Designing an antibody Fv against a cyanobacterial core-binding domain protein

The target is the core-binding (CB) domain-containing protein from Cyanophyceae.

Target sequence: MATDAFRKEFETYLAQFENYLLTRLRLGTVRQHMAVIRMLIDYLCWDCQVAGFSQIKRGMVCSKFRRWHCGHTGDLESQVKTSVKKFFMYLIECHQIPIGQDVIKGLEIKLKSRGEAQN

Starting Fv, with its heavy chain (HC) and light chain (LC) each numbered sequentially: VH: QVQLVQSGAEVKKPGASVKLSCKASGFTFSDSVISWVRQAPGQGLEWMGEIDLAYDRINYAQKFQGRVTITADTSTSTAYMELSSLRSEDTAVYYCARLYSVEDDGLGFGDANYFDSWGQGTLVTVSS VL: DIQMTQSPSSLSASVGDKVTITCHASQGIMKLLAWYQQKPGKAPKPLIYAASKLQSGVPSRFSGGGSGADYTLTISSLQPEDFATYYCQQNIQLPFTFGQGTKVEIK

This is the structural model for those sequences.
């Protein structure tokens, strides 16, 4: 299927992203981010039938996947958004992958308070 | 004040192993990341692997996977690198270096890393 | 693995000359690049980290720049102690990789 080719490409970049995270984050944090993104590819391929990076829509990631993931894991919504944003920004900056700007905007933490920071 | 002092030069035959040491001072060794980088005569620099002592995490360059072993002894603040099944192309100066991380204030893409302190190097000569 | 390609491989220059060395990465590296100076028989010495930030004690005649995949090291007025080999190095992802080096020689 066309999703098999997309999944293989996605997993190739995910391995490179792990090598990127390992140079700047502690192993536990790296594992947390990688776990989120591994579930994302499953969701995009199985539930959304995505076959290319340009087919990723804001609603798939910023609401449907986020709610699904948080419901299964108990992870905070801000943590899920952080992981996905880090991966998509890596794809854009390092590999020029066409992730829509509206998708990136949907992954931003909206209510930033004094002294609060995402992981 | 940060200092990395390496063990002396070695002469080995093909098929042998070598174990080099790198004694650290002037910083908290148990929180550091120590890499090994080699340089063949007249050639450039080649990263071999690292040990992250805070988490006992070890990463090797794939080229050396299976031949290199990086260890450390925090009680003596000493890192070690062992290279097995030596070949003539392993003739090189071997450096240990501390990976230093500087916080990046940008978009949160992580810290900038670089090798801020290097040992004096250890020449390993492999000849038949 | 990220391939780092320096240009030129060597150059001859006189004291007082402006020297520019380029470094090309096989992908974007988000300015996570360092420059090192190495003199014969000595360990490399850090000059610049994060593409443009000078290491403590490095003279202001050294500067770095660039973004994406393309970076430069500039020595604004070459001094006798600057004749050495220069290496760029990406530190964005494992394995860390170095450029092949640029030897700066006296003319």
């Amino acid at each position: 299927m066309a999703t098999d080719a997309f999944r293989k490409e996605f997993e190739t970049y995910l391995a490179q992203f792990e090598n990127y995270l390992l140079t700047r984050l502690r192993l536990g944090t790296v594992r947390q981010h990688m776990a989120v993104i591994r579930m994302l590819i499953d969701y995009l391929c199985w539930d959304c039938q995505v076959a290319g990076f340009s087919q990723i829509k804001r609603g798939m990631v910023c609401s449907k996947f986020r709610r699904w993931h948080c419901g299964h894991t108990g992870d905070l919504e801000s943590q899920v958004k952080t992981s996905v944003k880090k991966f998509f920004m890596y794809l854009i900056e390092c590999h020029q992958i066409p992730i829509g700007q509206d998708v990136i905007k949907g992954l931003e933490i909206k209510l930033k308070s004094r002294g609060e920071a995402q992981n | 004040q940060v200092q990395l002092v390496q063990s002396g030069a070695e002469v080995k035959k093909p098929g042998a192993s070598v174990k080099l040491s790198c004694k650290a001072s002037g910083f908290t060794f148990s929180d550091s990341v120590i890499s090994w980088v080699r340089q063949a005569p007249g050639q450039g620099l080649e990263w071999m692997g690292e040990i992250d002592l805070a988490y006992d995490r070890i990463n090797y360059a794939q080229k050396f996977q299976g031949r290199v072993t990086i260890t450390a002894d925090t009680s003596t603040s000493t890192a070690y690198m062992e290279l097995s099944s030596l070949r003539s192309e392993d003739t090189a100066v071997y450096y240990c270096a501390r990976l230093y991380s500087v916080e990046d204030d940008g978009l949160g893409f992580g810290d900038a890393n670089y090798f801020d302190s290097w040992g004096q190097g250890t020449l390993v000569t492999v000849s038949s | 693995d990220i391939q780092m390609t320096q240009s030129p491989s060597s150059l001859s220059a006189s004291v007082g000359d402006k020297v520019t060395i380029t470094c090309h990465a096989s992908q974007g590296i988000m300015k996570l690049l360092a420059w090192y100076q190495q003199k014969p028989g000595k360990a490399p010495k850090p000059l610049i980290y994060a593409a443009s930030k000078l290491q403590s004690g490095v003279p202001s005649r050294f500067s770095g720049g660039g973004s994406g995949a393309d970076y430069t090291l500039t020595i604004s007025s070459l001094q006798p102690e600057d004749f050495a080999t220069y290496y760029c190095q990406q530190n964005i992802q494992l394995p860390f990789t170095f450029g092949q080096g640029t030897k700066v020689e006296i003319k």

All structures and binding changes described here are computed predictions, not laboratory measurements.

What does HC Gly110Ile do to the starting design? This glycine sits in CDR-H3 and only grazes the target's Arg24.

Prediction: The substitution is expected to reduce affinity. The mutant cannot be placed on the target with confidence, so its contacts are unknown. Glycine takes up little room and allows backbone angles that a branched residue resists, and the loop may need either property. The starting design remains the incumbent, the best design so far.

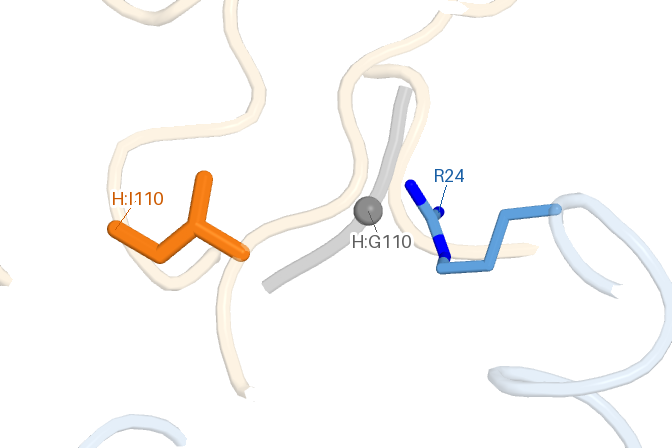
HC Gly110Ile is shown near the target's Arg24, with the old residue in gray, the new side chain in orange and the target in blue. Each close-up shows one of several predicted models, with close polar atoms joined by dashes; the text follows the consensus of the predictions, so the two can differ.

How does LC Leu94Lys fare? In CDR-L3, Leu94 hydrogen-bonds through its backbone to the target's Asn19 and rests against Asn19 and Thr23, both in a helix.

Prediction: This mutant is expected to be a stronger binder and becomes the incumbent. Lys94 keeps a backbone hydrogen bond to Asn19 but loses leucine's other contacts. Nearby, LC Ile92 loses its backbone hydrogen bond to the target's Thr23, and LC Gln93 no longer lies against Tyr20. These losses do not explain the gain, although lysine's charged tip may suit a polar, possibly exposed spot better than leucine does.

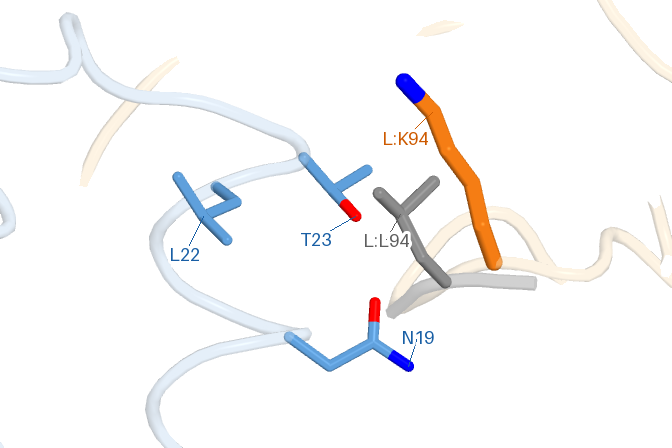
LC Leu94Lys is shown with the target's Asn19, Leu22 and Thr23.

What happens with HC Asp111Thr, which removes a negative charge from CDR-H3? Asp111 uses its backbone to hydrogen-bond with the target's Arg24.

Prediction: The substitution is predicted to stabilize the complex and is carried forward. Thr111 makes the same backbone bond, so the contacts leave the improvement unexplained. An aspartate near an arginine might look valuable, but no salt bridge is seen here, and the charge appears dispensable.

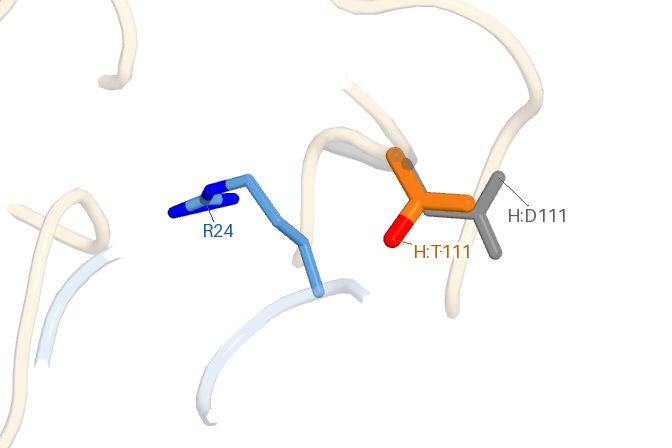
HC Asp111Thr is shown beside the target's Arg24.

What is the effect of HC Phe109Val? In the incumbent, this CDR-H3 phenylalanine lies against the target's Tyr20 and Lys86.

Prediction: Affinity is expected to stay about the same, and Phe109 is retained. The smaller valine makes only glancing contact with the target's Tyr20 and Arg24. Since giving up the ring has no clear cost, its packing probably contributes little.

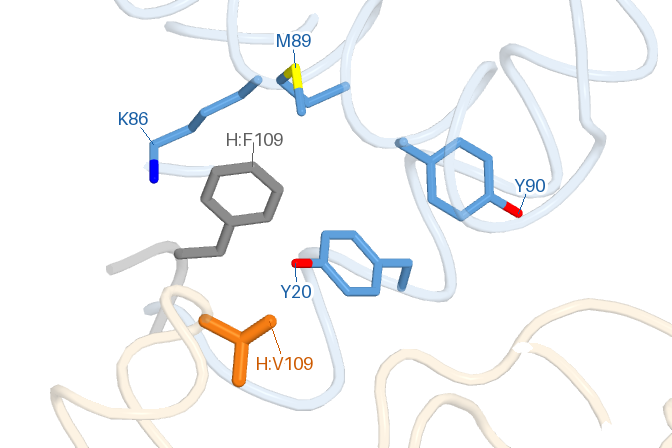
HC Phe109Val is shown with the target's Tyr20, Lys86, Met89 and Tyr90.

How does HC Asp105Gln compare with the incumbent? Asp105, also in CDR-H3, just brushes the target's Tyr20.

Prediction: The two come out about level in the prediction, so the incumbent stays. Gln105 has no lasting contact with the target. The position seems too peripheral for a longer, neutral side chain to matter.

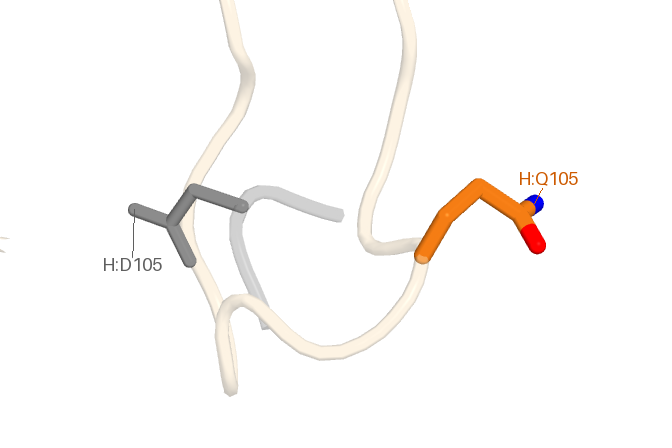
HC Asp105Gln is shown with the old binder laid onto the new pose and no target residue close enough to draw.

What follows from LC Leu32Met, an exchange of one hydrophobic side chain for another in CDR-L1? Leu32 is in light contact with the target's Tyr20 and Arg24.

Prediction: The mutant is expected to be a weaker binder and is set aside. Met32 only skims Arg24, and HC Phe109 loses its contact with the target's Lys86. Branched leucine may support the neighboring loops better than flexible methionine does, which would make it useful despite its marginal contact with the target.

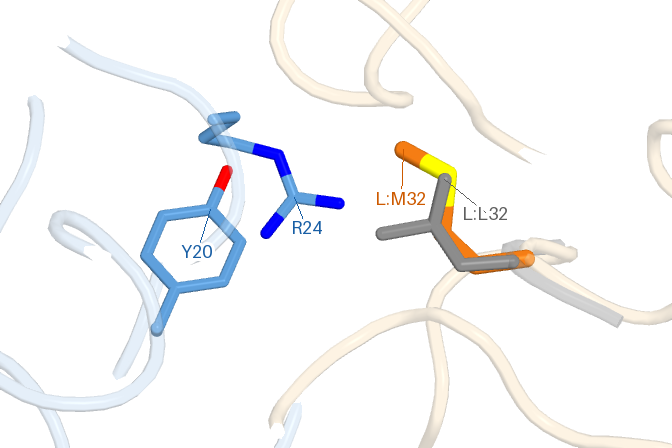
LC Leu32Met is shown with the target's Tyr20 and Arg24.

What do HC Gly110Phe and LC Phe96Trp do together? Gly110 has no persistent target contact in the incumbent, while Phe96, in CDR-L3, rests on the target's Thr23.

Prediction: The pair is expected to reduce affinity sharply, and neither substitution is kept. No reliable binding arrangement emerges for this mutant. Both substitutions add bulk, so crowding is plausible, and the result echoes that of HC Gly110Ile. The share due to each cannot be separated.

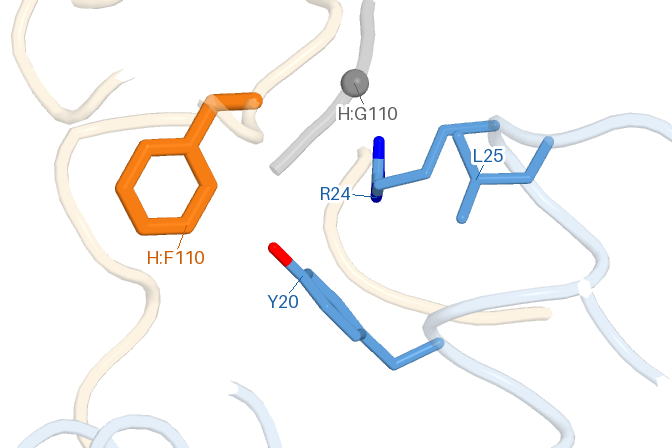
HC Gly110Phe is shown near the target's Tyr20, Arg24 and Leu25, with the mutant laid onto the earlier design's pose.

What comes of HC Arg57Val in CDR-H2? In the incumbent, Arg57 makes only faint contact with the target's Leu22 and Leu27.

Prediction: Affinity is expected to be essentially unchanged, and Arg57 stays. Valine settles against nothing on the target. It is probably too short to exploit the nearby leucines, while the arginine seems to have been contributing little in this design.

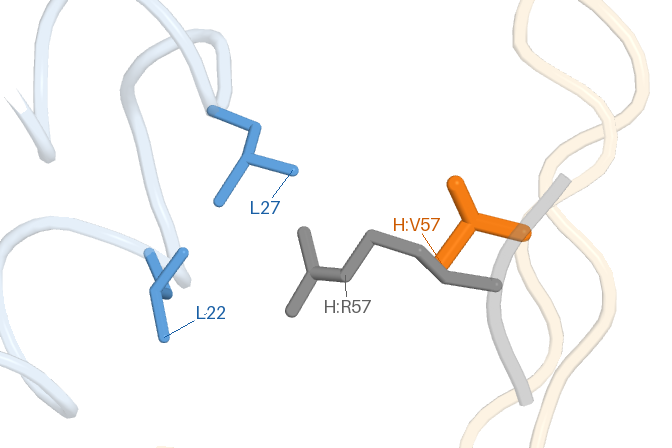
HC Arg57Val is shown with the target's Leu22 and Leu27.

How does the interface respond to HC Asn113Leu? This CDR-H3 asparagine hydrogen-bonded to the backbone of the target's Thr23 in the starting design, but now only grazes Thr23 and Arg24.

Prediction: The substitution is expected to enhance affinity, and this mutant is the new incumbent. Leu113 sits against Thr23. An amide with no steady hydrogen bond to the target may be a poor use of the space, whereas a similarly sized nonpolar group can meet the carbon atoms of the threonine.

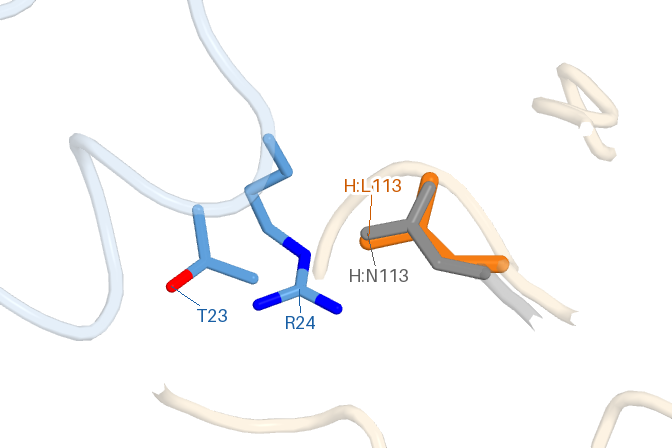
HC Asn113Leu is shown with the target's Thr23 and Arg24.

What does HC Tyr55Lys change? Tyr55, in CDR-H2, leans on Arg26 in a loop of the target.

Prediction: The mutant comes out ahead in the prediction and takes over as the incumbent. Lys55 leans on Arg26 too, so the contacts offer no clear reason, and charge alone would argue against the pairing. Perhaps lysine's flexible carbon chain follows the arginine while the charged ends stay apart.

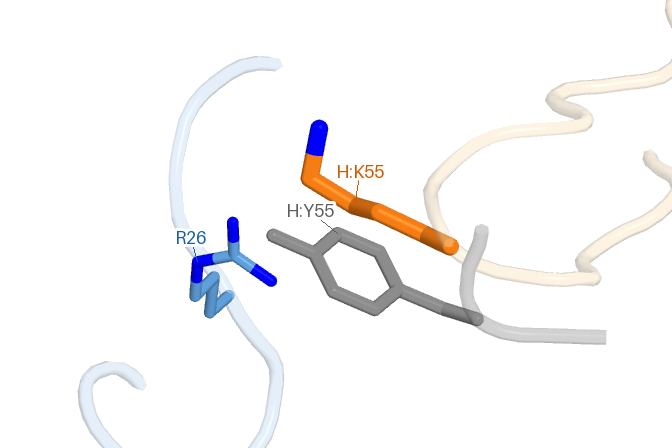
HC Tyr55Lys is shown beside the target's Arg26.

What is the combined effect of HC Arg57Ser and HC Leu113Tyr? In the incumbent's structure both old residues make only slight contact, Arg57 with the target's Leu22 and Leu25, and Leu113 with Thr23 and Arg24.

Prediction: Together they are predicted to destabilize the complex and are dropped. Ser57 has no steady partner on the target, while Tyr113 hydrogen-bonds to the backbone of Thr23. Elsewhere, HC Lys55 comes away from the target's Arg26, and LC Gln93 from Asn19. The earlier tolerance of valine at HC 57 casts some suspicion on the bulky tyrosine, but neither substitution is tested alone. A new hydrogen bond does not guarantee a better prediction.

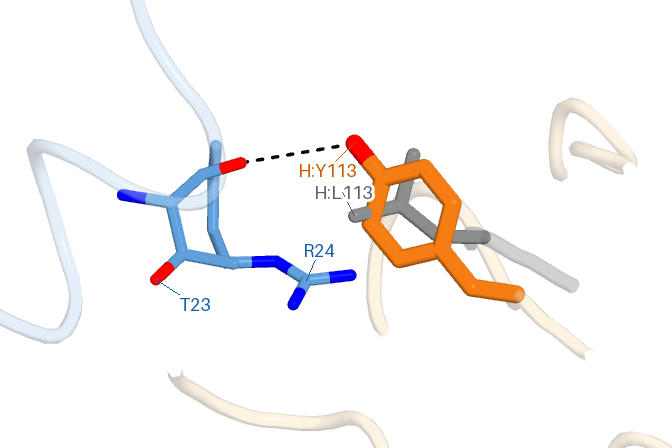
HC Leu113Tyr is shown with the target's Thr23 and Arg24.

How do HC Leu113Phe and LC Gln27Ser perform as a pair? Leu113 skims the target's Thr23 and Arg24, and Gln27, in CDR-L1, brushes Gln16, Tyr90, Cys94 and His95.

Prediction: This mutant comes out behind in the prediction, leaving the incumbent in place. Phe113 lies against Arg24, while the shorter Ser27 retains only light contact with Cys94 and His95. An aromatic ring at HC 113 has again accompanied a setback, suggesting limited room there, but the lost reach at LC 27 could also be responsible.

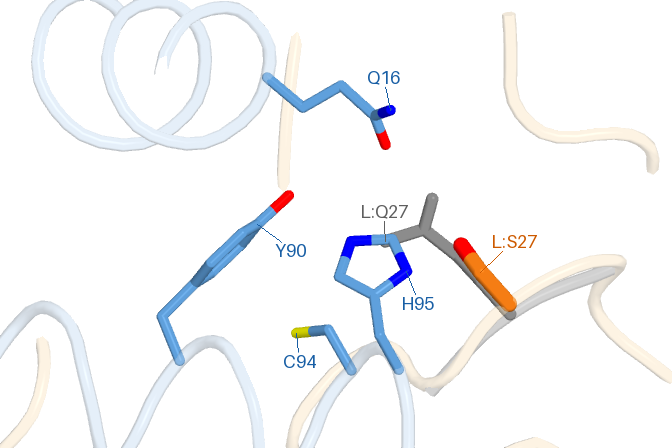
LC Gln27Ser is shown with the target's Gln16, Tyr90, Cys94 and His95.

What happens when LC Phe96Tyr adds a hydroxyl group to the ring that rests on the target's Thr23?

Prediction: The substitution is expected to reduce affinity, so Phe96 stays. Tyr96 still rests on Thr23, and the contacts do not account for the decline. The hydroxyl may be crowded or buried without a partner. A snug site would also fit the poor showing of the mutant that carried tryptophan here.

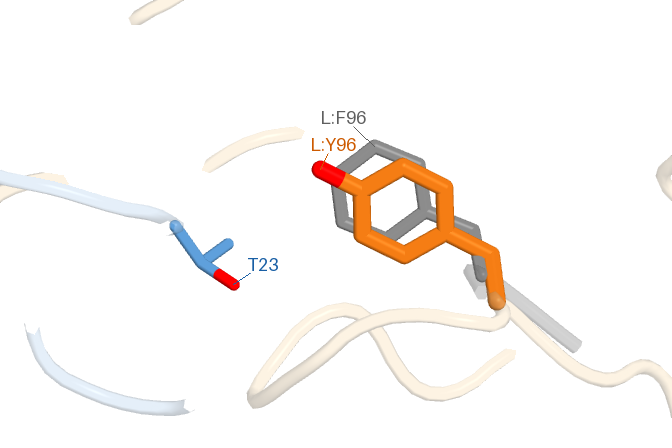
LC Phe96Tyr is shown beside the target's Thr23.

What do LC Ile92Leu and LC Gln93Met, neighbors in CDR-L3, do together? Ile92 lies against the target's Tyr20 and hydrogen-bonds through its backbone to Arg24, while Gln93 lies against Asn19.

Prediction: The double mutant is expected to be a stronger binder and replaces the incumbent. Leu92 keeps both interactions and also reaches the target's Cys94. Met93 adds Tyr20 and Tyr90 to the contact with Asn19, and HC Phe109 gains contact with the target's Met89. Fuller nonpolar coverage of this aromatic and sulfur-containing patch is the likely reason, though the credit belongs to the pair.

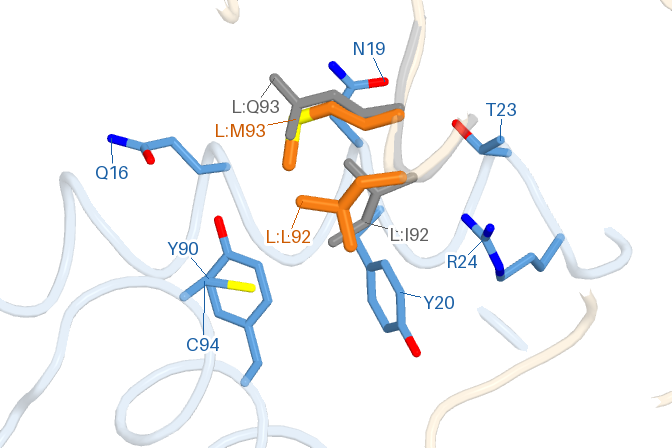
LC Gln93Met and LC Ile92Leu are shown with the target's Gln16, Asn19, Tyr20, Thr23, Arg24, Tyr90 and Cys94.

Where does HC Phe109Arg leave the design? Phe109 now rests on the target's Met89 and makes a backbone hydrogen bond to Tyr20.

Prediction: The mutant is expected to bind about as well as the incumbent, which is retained. Arg109 keeps the backbone bond but loses the contact with Met89. Together with the valine result, this suggests that the side chain at HC 109 matters little.

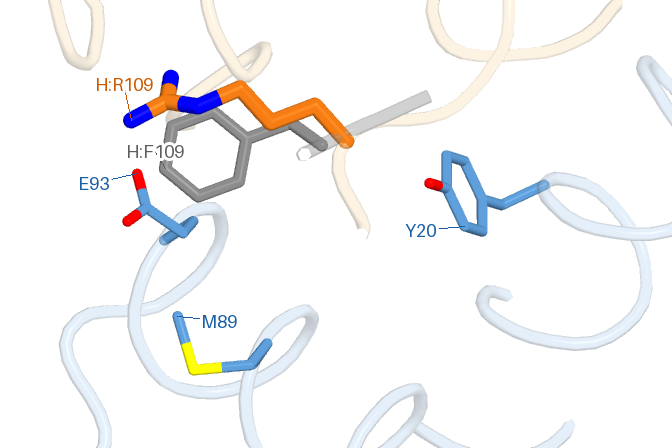
HC Phe109Arg is shown with the target's Tyr20, Met89 and Glu93.

The best design overall carries HC Tyr55Lys, Asp111Thr and Asn113Leu with LC Ile92Leu, Gln93Met and Leu94Lys. It is expected to be a far stronger binder than the starting design, and its interface is predicted with confidence.

Final sequence: VH: QVQLVQSGAEVKKPGASVKLSCKASGFTFSDSVISWVRQAPGQGLEWMGEIDLAKDRINYAQKFQGRVTITADTSTSTAYMELSSLRSEDTAVYYCARLYSVEDDGLGFGTALYFDSWGQGTLVTVSS VL: DIQMTQSPSSLSASVGDKVTITCHASQGIMKLLAWYQQKPGKAPKPLIYAASKLQSGVPSRFSGGGSGADYTLTISSLQPEDFATYYCQQNLMKPFTFGQGTKVEIK

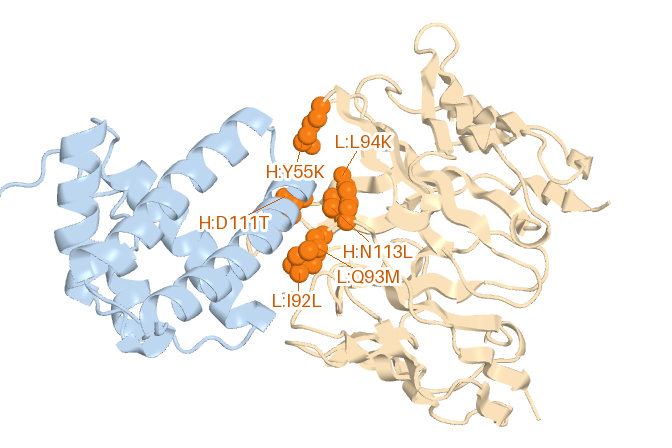
The whole final complex is shown with the target in pale blue, the binder in pale orange and the side chains that differ from the start as orange spheres.

What does this target want from a binder? The predictions favor nonpolar side chains over the helical patch around its Tyr20, Tyr90 and Cys94, supplied by LC Leu92 and Met93 alongside the untested LC Met30. They also favor phenylalanine at LC 96, against the target's Thr23, and leucine at LC 32 and HC 113, although those leucines make little direct contact in the end.

Much of the polar recognition runs through the binder's backbone. HC Thr111, LC Asn91 and LC Leu92 bond in this way to the target's Arg24, HC Phe109 to Tyr20, LC Lys94 to Asn19 and Thr23, and LC Gly28 to Cys94. The predictions prefer threonine to aspartate at HC 111, and lysine to the original residues at LC 94 and at HC 55, which lies against the target's Leu25 and Arg26. HC 57, 105 and 109 tolerate the single substitutions tried, though Arg57 does hydrogen-bond to the backbone of the target's Leu22 and Leu25 in the final design.

The predictions argue against replacing HC Gly110 with a bulky residue, enlarging the ring at LC 96 or putting methionine at LC 32. Aromatic residues at HC 113 and serine at LC 27 or HC 57 also call for caution, though each was tried only alongside another substitution.